Researcher: The target is a DUF86 domain-containing protein from the TACK group: MTKVDKQIVEEFLKEALEAIDEIESIVNTEESTFIRDRRARFSLRYSIVLAVEALADIAVAILEKDFNQVAETYREAFIKLAENTVINLSTAREMAKLASLRNIIVHRYWTVDDLKIYEEAKKGGVEVLRKFIQEVKQYIETKDP

The starting design is a 74-residue minibinder: MTERERLRRIARRLRRLELSVGDYIQDSRADAAGDNGEPERYSDNPEPLILSPATIARFEQLKRTLARLRRRLA

Predicted complex (target, then binder):
């Protein structure tokens, strides 16, 4: 059985899904519309940060409650989930890339290229975020049917 | 929102700050080793982040302090 607080995990999932929906809405607009829309650019940056942070909170909770492990970084939180077979390694590697993006948005925001972010989120980033959620839900259901 | 929920949200943000400090240290080590390609993926003109050993030691201490404060909220 998982020892995570399922109500808290559901809260984090709701926050992540709302942010992911916003990301998806933005990257489904035309690129020329996106780049001209400063509010969309800011919203994309912040929605990615919200999504990654909420999913990292879930990762940390699972590591601490079910595996007595501590992550030192955002990237490590996702990789350790795969090491414990909570999620697929390919999913963890892609989440680690999104954690790196989150770090640039938060800590190096003056260097951010919004078109690169738009392209990466559209190409696969939304899909990876949703896949992580699917794999985490499967883990919880398997451990606590 | 209850007082317990407010405290939990604060503790959650402290945990996120711990992770961010850890990422700063990791990025600095990768940059110093010439082994960090992630900024180029998302940035136009990234500069290496190289923290002094004294700064790294201070950040490690900051992480421990943050963890201690977060646990007091639990």

How does it sit?

Modeller: The binder's first helix offers arginines to the target's acidic Glu11, Glu15, Glu53, Asp57 and Glu64, then passes target residues 71 to 75. Its second helix and the following loop lie near the target's Ile104, Arg108 and Thr111. All structures and outcomes here come from computer prediction, with nothing measured.

Researcher: Take Arg9→Lys with Ser43→Val. The binder's Arg9 forms a salt bridge with target Glu11, and its Ser43 hydrogen-bonds to target Thr111 and Lys116.

Modeller: Predicted binding is about the same, so neither is kept. Lysine preserves the bridge, while valine trades the hydrogen bonds for contact with target Ile104 and Thr111.

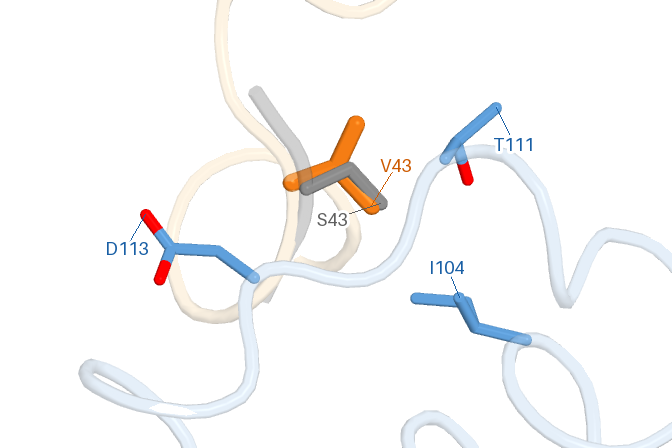
Ser43→Val near target Ile104, Thr111 and Asp113, with the old side chain gray, the new one orange and target residues blue. These views use one predicted model apiece and draw its polar contacts as dashes; the discussion ignores those that don't recur across predictions.

Researcher: What about Pro39→Ala, in the second helix? The proline only grazes target Ile104 and Arg108.

Modeller: The mutant performs comparably in silico and is set aside. Alanine is just as peripheral.

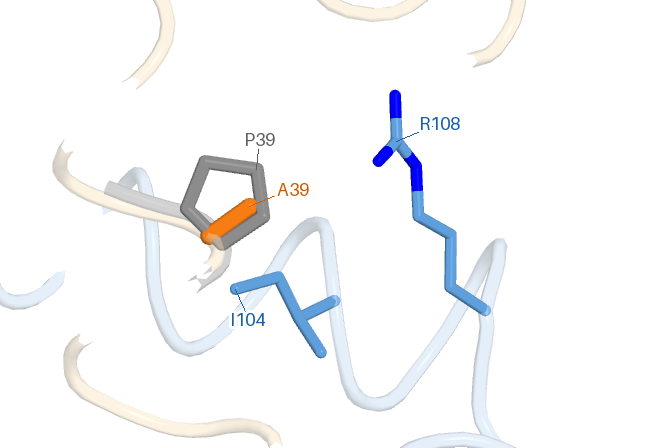
Pro39→Ala beside target Ile104 and Arg108.

Researcher: And Asp27→Met with Tyr42→Trp? The aspartate pairs with target Arg75; the tyrosine rests against target Leu101, Ile104 and Glu120.

Modeller: Expected affinity hardly moves, and the starting design stays. Methionine meets target Asn103 and tryptophan reaches Ile117, but polar links to Arg75, Arg108 and Thr111 disappear, perhaps offsetting the packing.

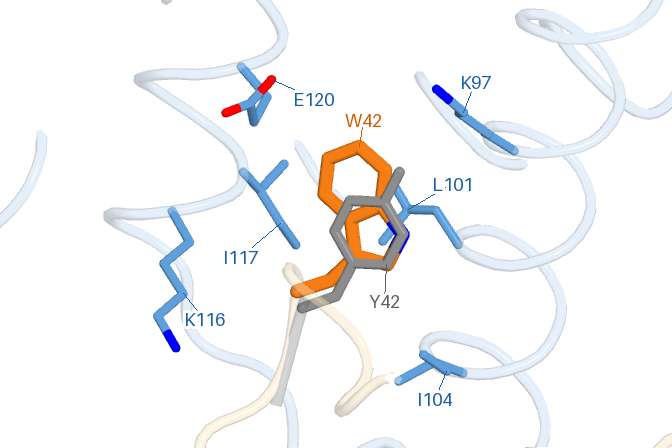
Tyr42→Trp among target Leu101, Ile104, Ile117 and Glu120.

Researcher: Arg9→Asn takes the charge from a partner of target Glu11. What follows?

Modeller: An equivalent predicted binder, which is not adopted. Asparagine makes no lasting target contact, so that bridge seems dispensable.

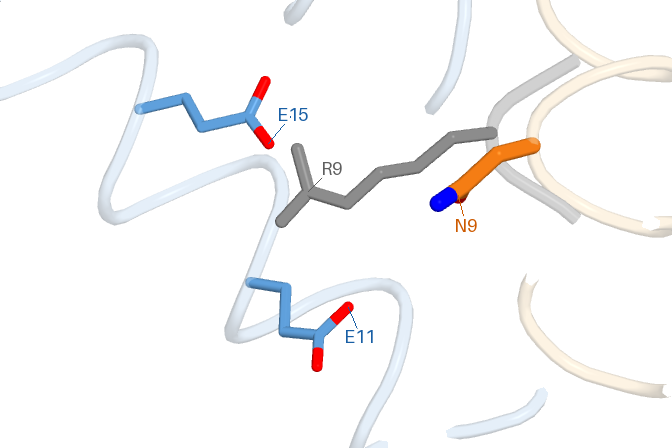
Arg9→Asn near target Glu11 and Glu15.

Researcher: Consider Asp23→Ser, in the first helix. The aspartate touches target Thr73, pairs with Arg75, and hydrogen-bonds to Asn103 and the Tyr74 backbone.

Modeller: This is a better predicted binder and becomes the running best. Serine keeps only the backbone bond, while the binder's Leu19 gains target Glu72 and its Ser20 bonds to target His107. A smaller side chain may let the helix settle more comfortably.

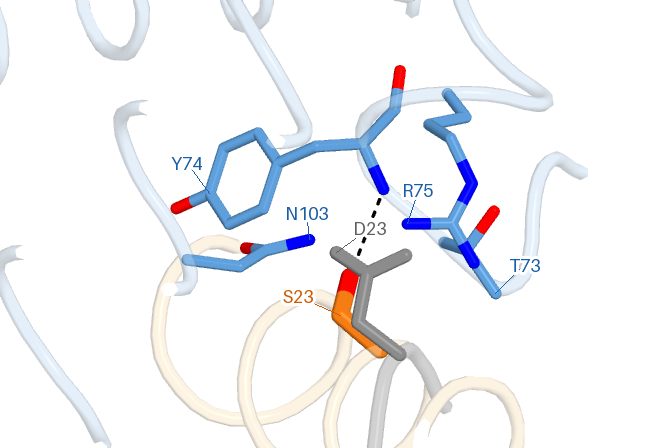
Asp23→Ser with target Thr73, Tyr74, Arg75 and Asn103.

Researcher: How about Glu18→Arg with Leu19→Glu? The glutamate skims target Glu72, and the leucine lies along target Ala71 to Tyr74.

Modeller: Predicted binding is far weaker, so both are dropped. Arg18 stays marginal. Glu19 bonds to the backbone of target Tyr74, but the binder's Arg16 and Ser23 lose their bonds to that residue. Burying a charge in leucine's place is a plausible cause, though the pair is not separated.

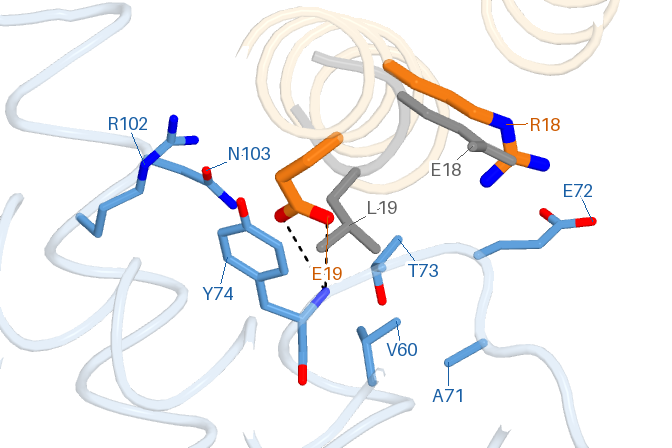
Leu19→Glu and Glu18→Arg near target Ala71, Glu72, Thr73 and Tyr74.

Researcher: What do Asp27→Met and Tyr42→Trp do with Ser23 present? The aspartate now just brushes target Asn103; the tyrosine still meets target Leu101, Ile104 and Glu120.

Modeller: They leave predicted binding essentially unchanged and are not kept. Methionine spreads over target Asn103, His107 and Arg108, and tryptophan adds Lys97, Ser100 and Ile117. Broader contact alone apparently earns little here.

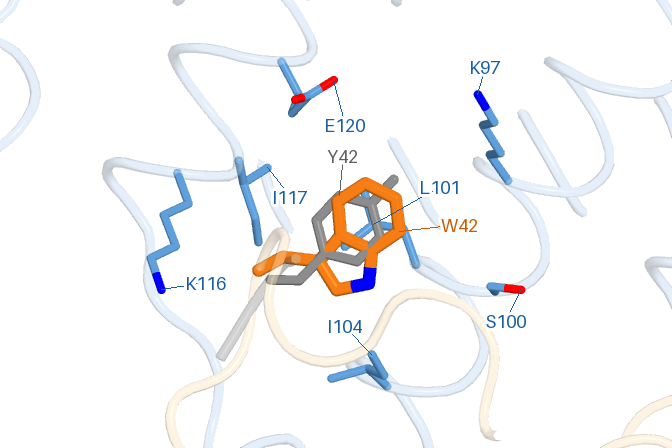
Tyr42→Trp with target Lys97, Ser100, Leu101, Ile104 and Ile117.

Researcher: Take Tyr24→Arg with Gln26→Glu, both in the first helix. The tyrosine leans on target His107, the glutamine on target Thr73.

Modeller: The pair is expected to enhance affinity and joins the running best. Arg24 still meets His107, while Glu26 hydrogen-bonds to Thr73 and forms a salt bridge with target Arg75. That charge pairing may help, but either replacement could be responsible.

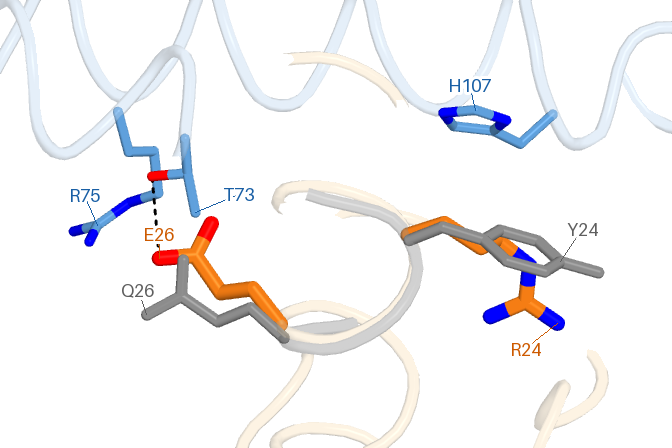
Gln26→Glu and Tyr24→Arg with target Thr73, Arg75 and His107.

Researcher: And Glu26→Asp, shortening the side chain that engages target Thr73 and Arg75?

Modeller: It underperforms in silico, so glutamate stays. Aspartate touches Thr73 but makes neither the hydrogen bond nor the bridge. With the charge unchanged, reach is probably what matters.

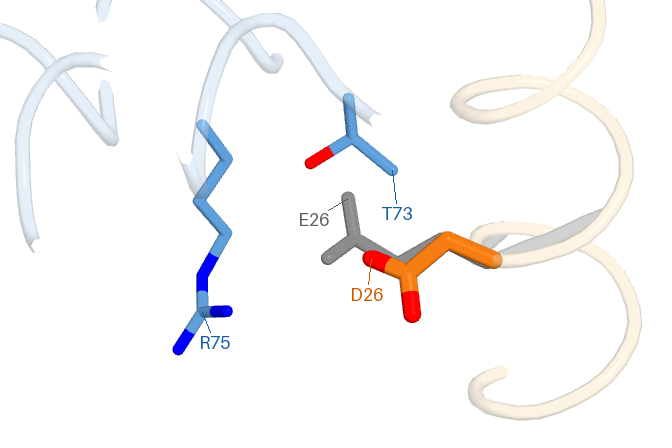
Glu26→Asp beside target Thr73 and Arg75.

Researcher: What about Asp44→Leu, in the loop? The aspartate shares a backbone hydrogen bond with target Thr111 and sits against the like-charged target Asp113.

Modeller: Predicted binding is weaker, and the mutant is discarded. Leucine lies against target Ile104 and Lys116 instead, the backbone bond goes, and the binder's Glu40 reaches target Arg93 and Ala96. The hydrophobic side chain may draw this region into a less favorable arrangement.

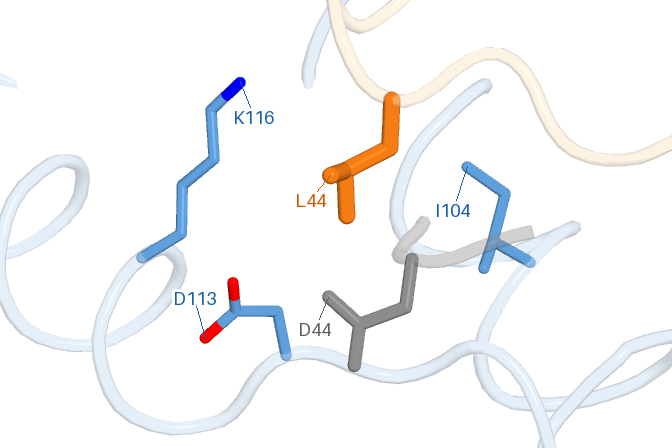
Asp44→Leu near target Ile104, Asp113 and Lys116, with the old binder overlaid on the new pose.

Researcher: Consider Glu38→Phe with Asp44→Glu. The glutamate touches target Ser100; the aspartate again adjoins target Thr111 and Asp113.

Modeller: The mutant is level with the running best in silico and does not displace it. Phenylalanine adds contact with target Lys97. Glu44 retains the backbone bond, and its charge near Asp113 seems tolerated.

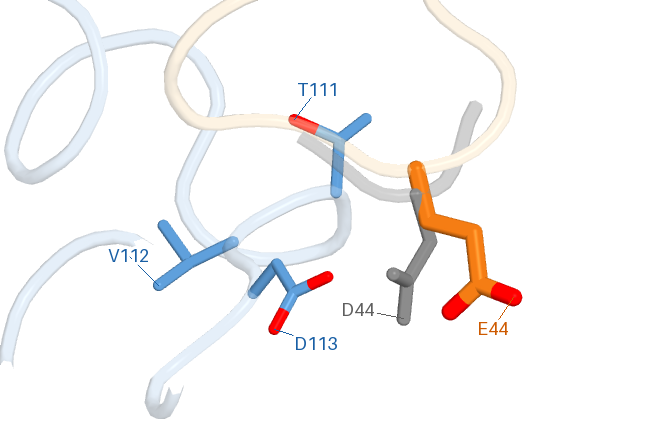
Asp44→Glu with target Thr111, Val112 and Asp113.

Researcher: How about Ser23→Asn with Ser43→Thr? The first serine bonds to the backbone of target Tyr74, the second to target Thr111 and Lys116.

Modeller: That is a much poorer predicted binder, so both serines remain. Asn23 keeps its bond and presses against target Thr73 and Tyr74, while Thr43 still engages Thr111. Farther off, the binder's Arg12 loses its bridges to target Glu15 and Asp57. Extra bulk at 23 may displace the helix, as suspected with aspartate, though Thr43 could contribute.

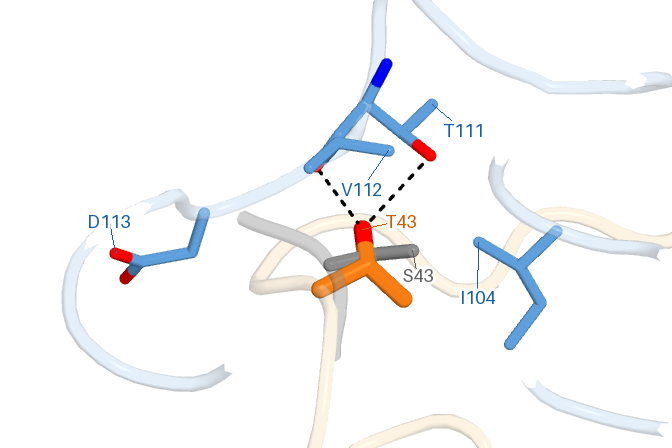
Ser43→Thr near target Ile104, Thr111 and Asp113.

Researcher: Arg12→Glu reverses a charge in the first helix. The arginine lies against target Phe12 and bridges target Glu15 and Asp57.

Modeller: It is expected to reduce affinity sharply and is rejected. Glutamate still touches Phe12, but the bridges vanish and it sits near target Glu11. Attraction has probably become repulsion in this acidic patch.

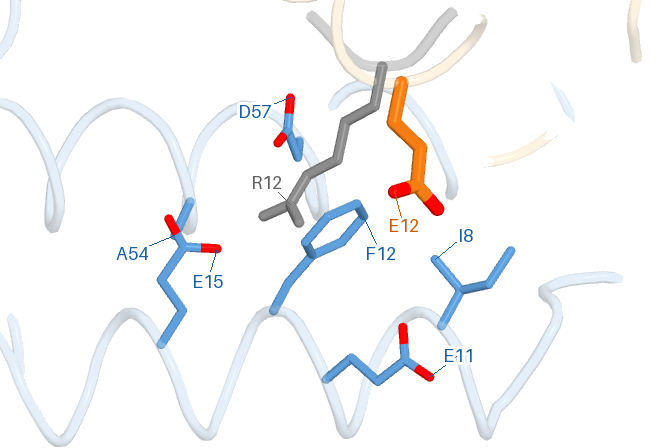
Arg12→Glu among target Glu11, Phe12, Glu15 and Asp57.

Researcher: And Asn36→Met with Pro39→Val, in the second helix? The asparagine scarcely reaches target Arg108, while the proline now rests against it.

Modeller: This mutant outperforms the running best in silico and takes its place. Met36 remains peripheral; Val39 contacts both Arg108 and target Ile104. Valine may fill space that alanine could not, although methionine's helix-forming tendency might also help.

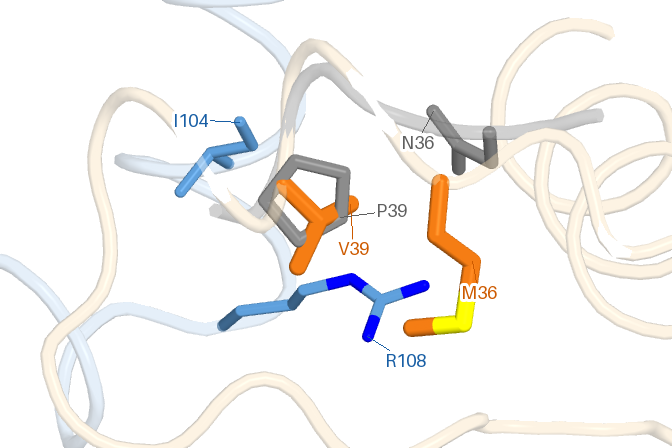
Pro39→Val and Asn36→Met near target Ile104 and Arg108.

Researcher: Take Arg8→Glu with Glu38→Gly. The arginine touches target Ile8 and pairs with target Glu11; the glutamate meets target Ser100.

Modeller: Predicted binding weakens, and neither is retained. Glu8 loses its hold on the target, Gly38 only skims target Ile104, and the binder's Arg12 loses its bridges. Either charge reversal or a helix loosened by glycine could explain it.

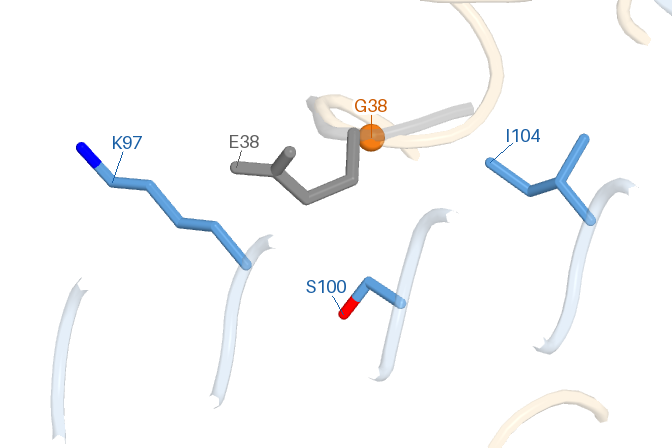
Glu38→Gly near target Lys97, Ser100 and Ile104.

Researcher: What about Asp27→Leu with Ser43→His? The aspartate lightly touches target Asn103 and His107; the serine bonds to target Thr111 and Lys116.

Modeller: Expected affinity is similar, so the running best stands. Leucine meets target Arg108, and histidine bonds to Thr111 and the backbones of Arg108 and Trp110. The binder's Asp44 loses its backbone bond, so that loss alone may not explain the Leu44 result.

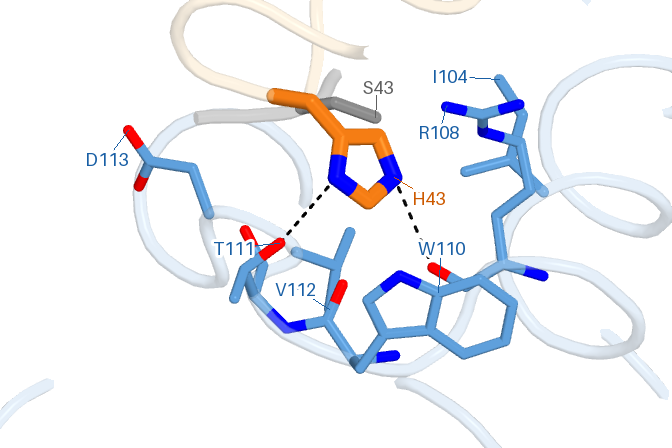
Ser43→His with target Arg108, Trp110, Thr111 and Val112.

Researcher: Consider Asp27→His with Lys63→Asn. The aspartate is at the fringe of target Asn103 and His107; the lysine, in the third helix, pairs with target Glu72.

Modeller: The mutant is a poorer predicted binder and is passed over. Histidine bonds to target Arg108, but Asn63 makes no stable contact, and the binder's Arg12 loses target Glu15. Since position 27 accepts other replacements, the missing lysine bridge is a reasonable but unproven suspect.

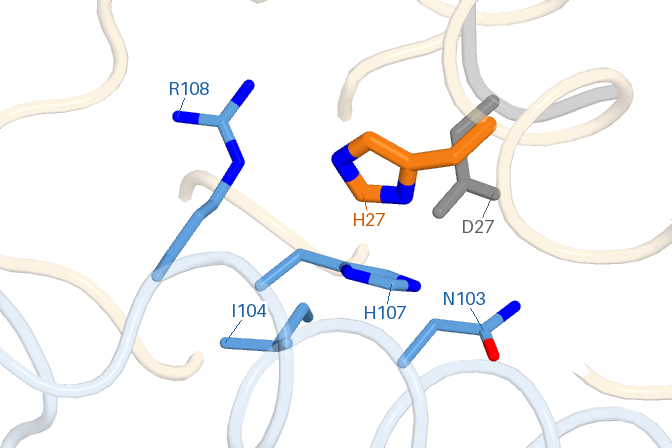
Asp27→His near target Asn103, His107 and Arg108.

Researcher: And Arg12→Ile with Leu49→Pro? The arginine engages target Phe12, Glu15 and Asp57; the leucine, in the loop, lies against target Arg108 and Trp110.

Modeller: It underperforms badly in silico, and both are dropped. Isoleucine keeps only Phe12, while proline hardly reaches Arg108. As with Glu12, touching Phe12 seems no substitute for the bridges, though proline may also distort the loop.

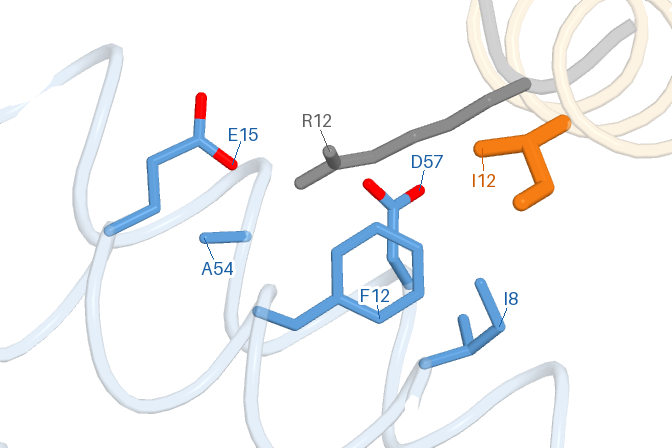
Arg12→Ile among target Phe12, Glu15 and Asp57.

Researcher: Which design comes out best overall?

Modeller: The one carrying Asp23→Ser, Tyr24→Arg, Gln26→Glu, Asn36→Met and Pro39→Val. It is a far better predicted binder than the start, with a confidently modelled interface.

Its sequence is: MTERERLRRIARRLRRLELSVGSRIEDSRADAAGDMGEVERYSDNPEPLILSPATIARFEQLKRTLARLRRRLA

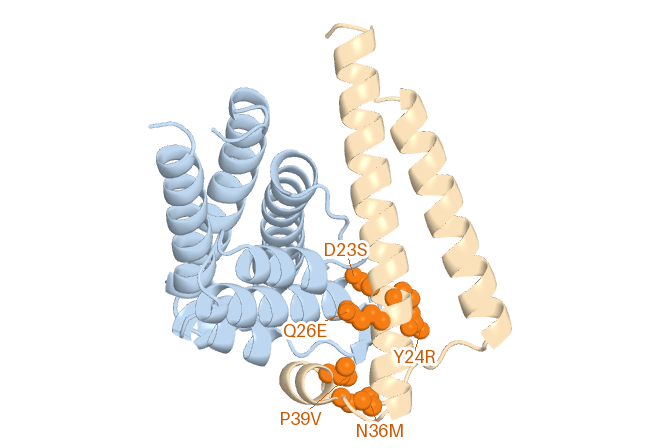
The whole final complex, with the target pale blue, the binder pale orange and side chains that differ from the start as orange spheres.

Researcher: So what does this target want from a binder?

Modeller: The predictions favor positive charge facing its acidic patch, most clearly the binder's Arg12, accompanied by Arg8, Arg15 and Arg16. Along target residues 72 to 75, they favor leucine at binder position 19, a small serine at 23 and a glutamate at 26 long enough to reach Arg75, with Lys63 probably helping at Glu72. Near target Ile104 and Arg108, the preferred design has hydrophobic side chains at 39 and 49 and an aromatic one at 42.

Binder positions 9, 27 and 43 accept several side chains without predicted gain. Avoid an acid at 12, aspartate at 26 and leucine at 44. On the less certain evidence of paired replacements, also avoid acids at 8 and 19, asparagine at 23, glycine at 38 and proline at 49.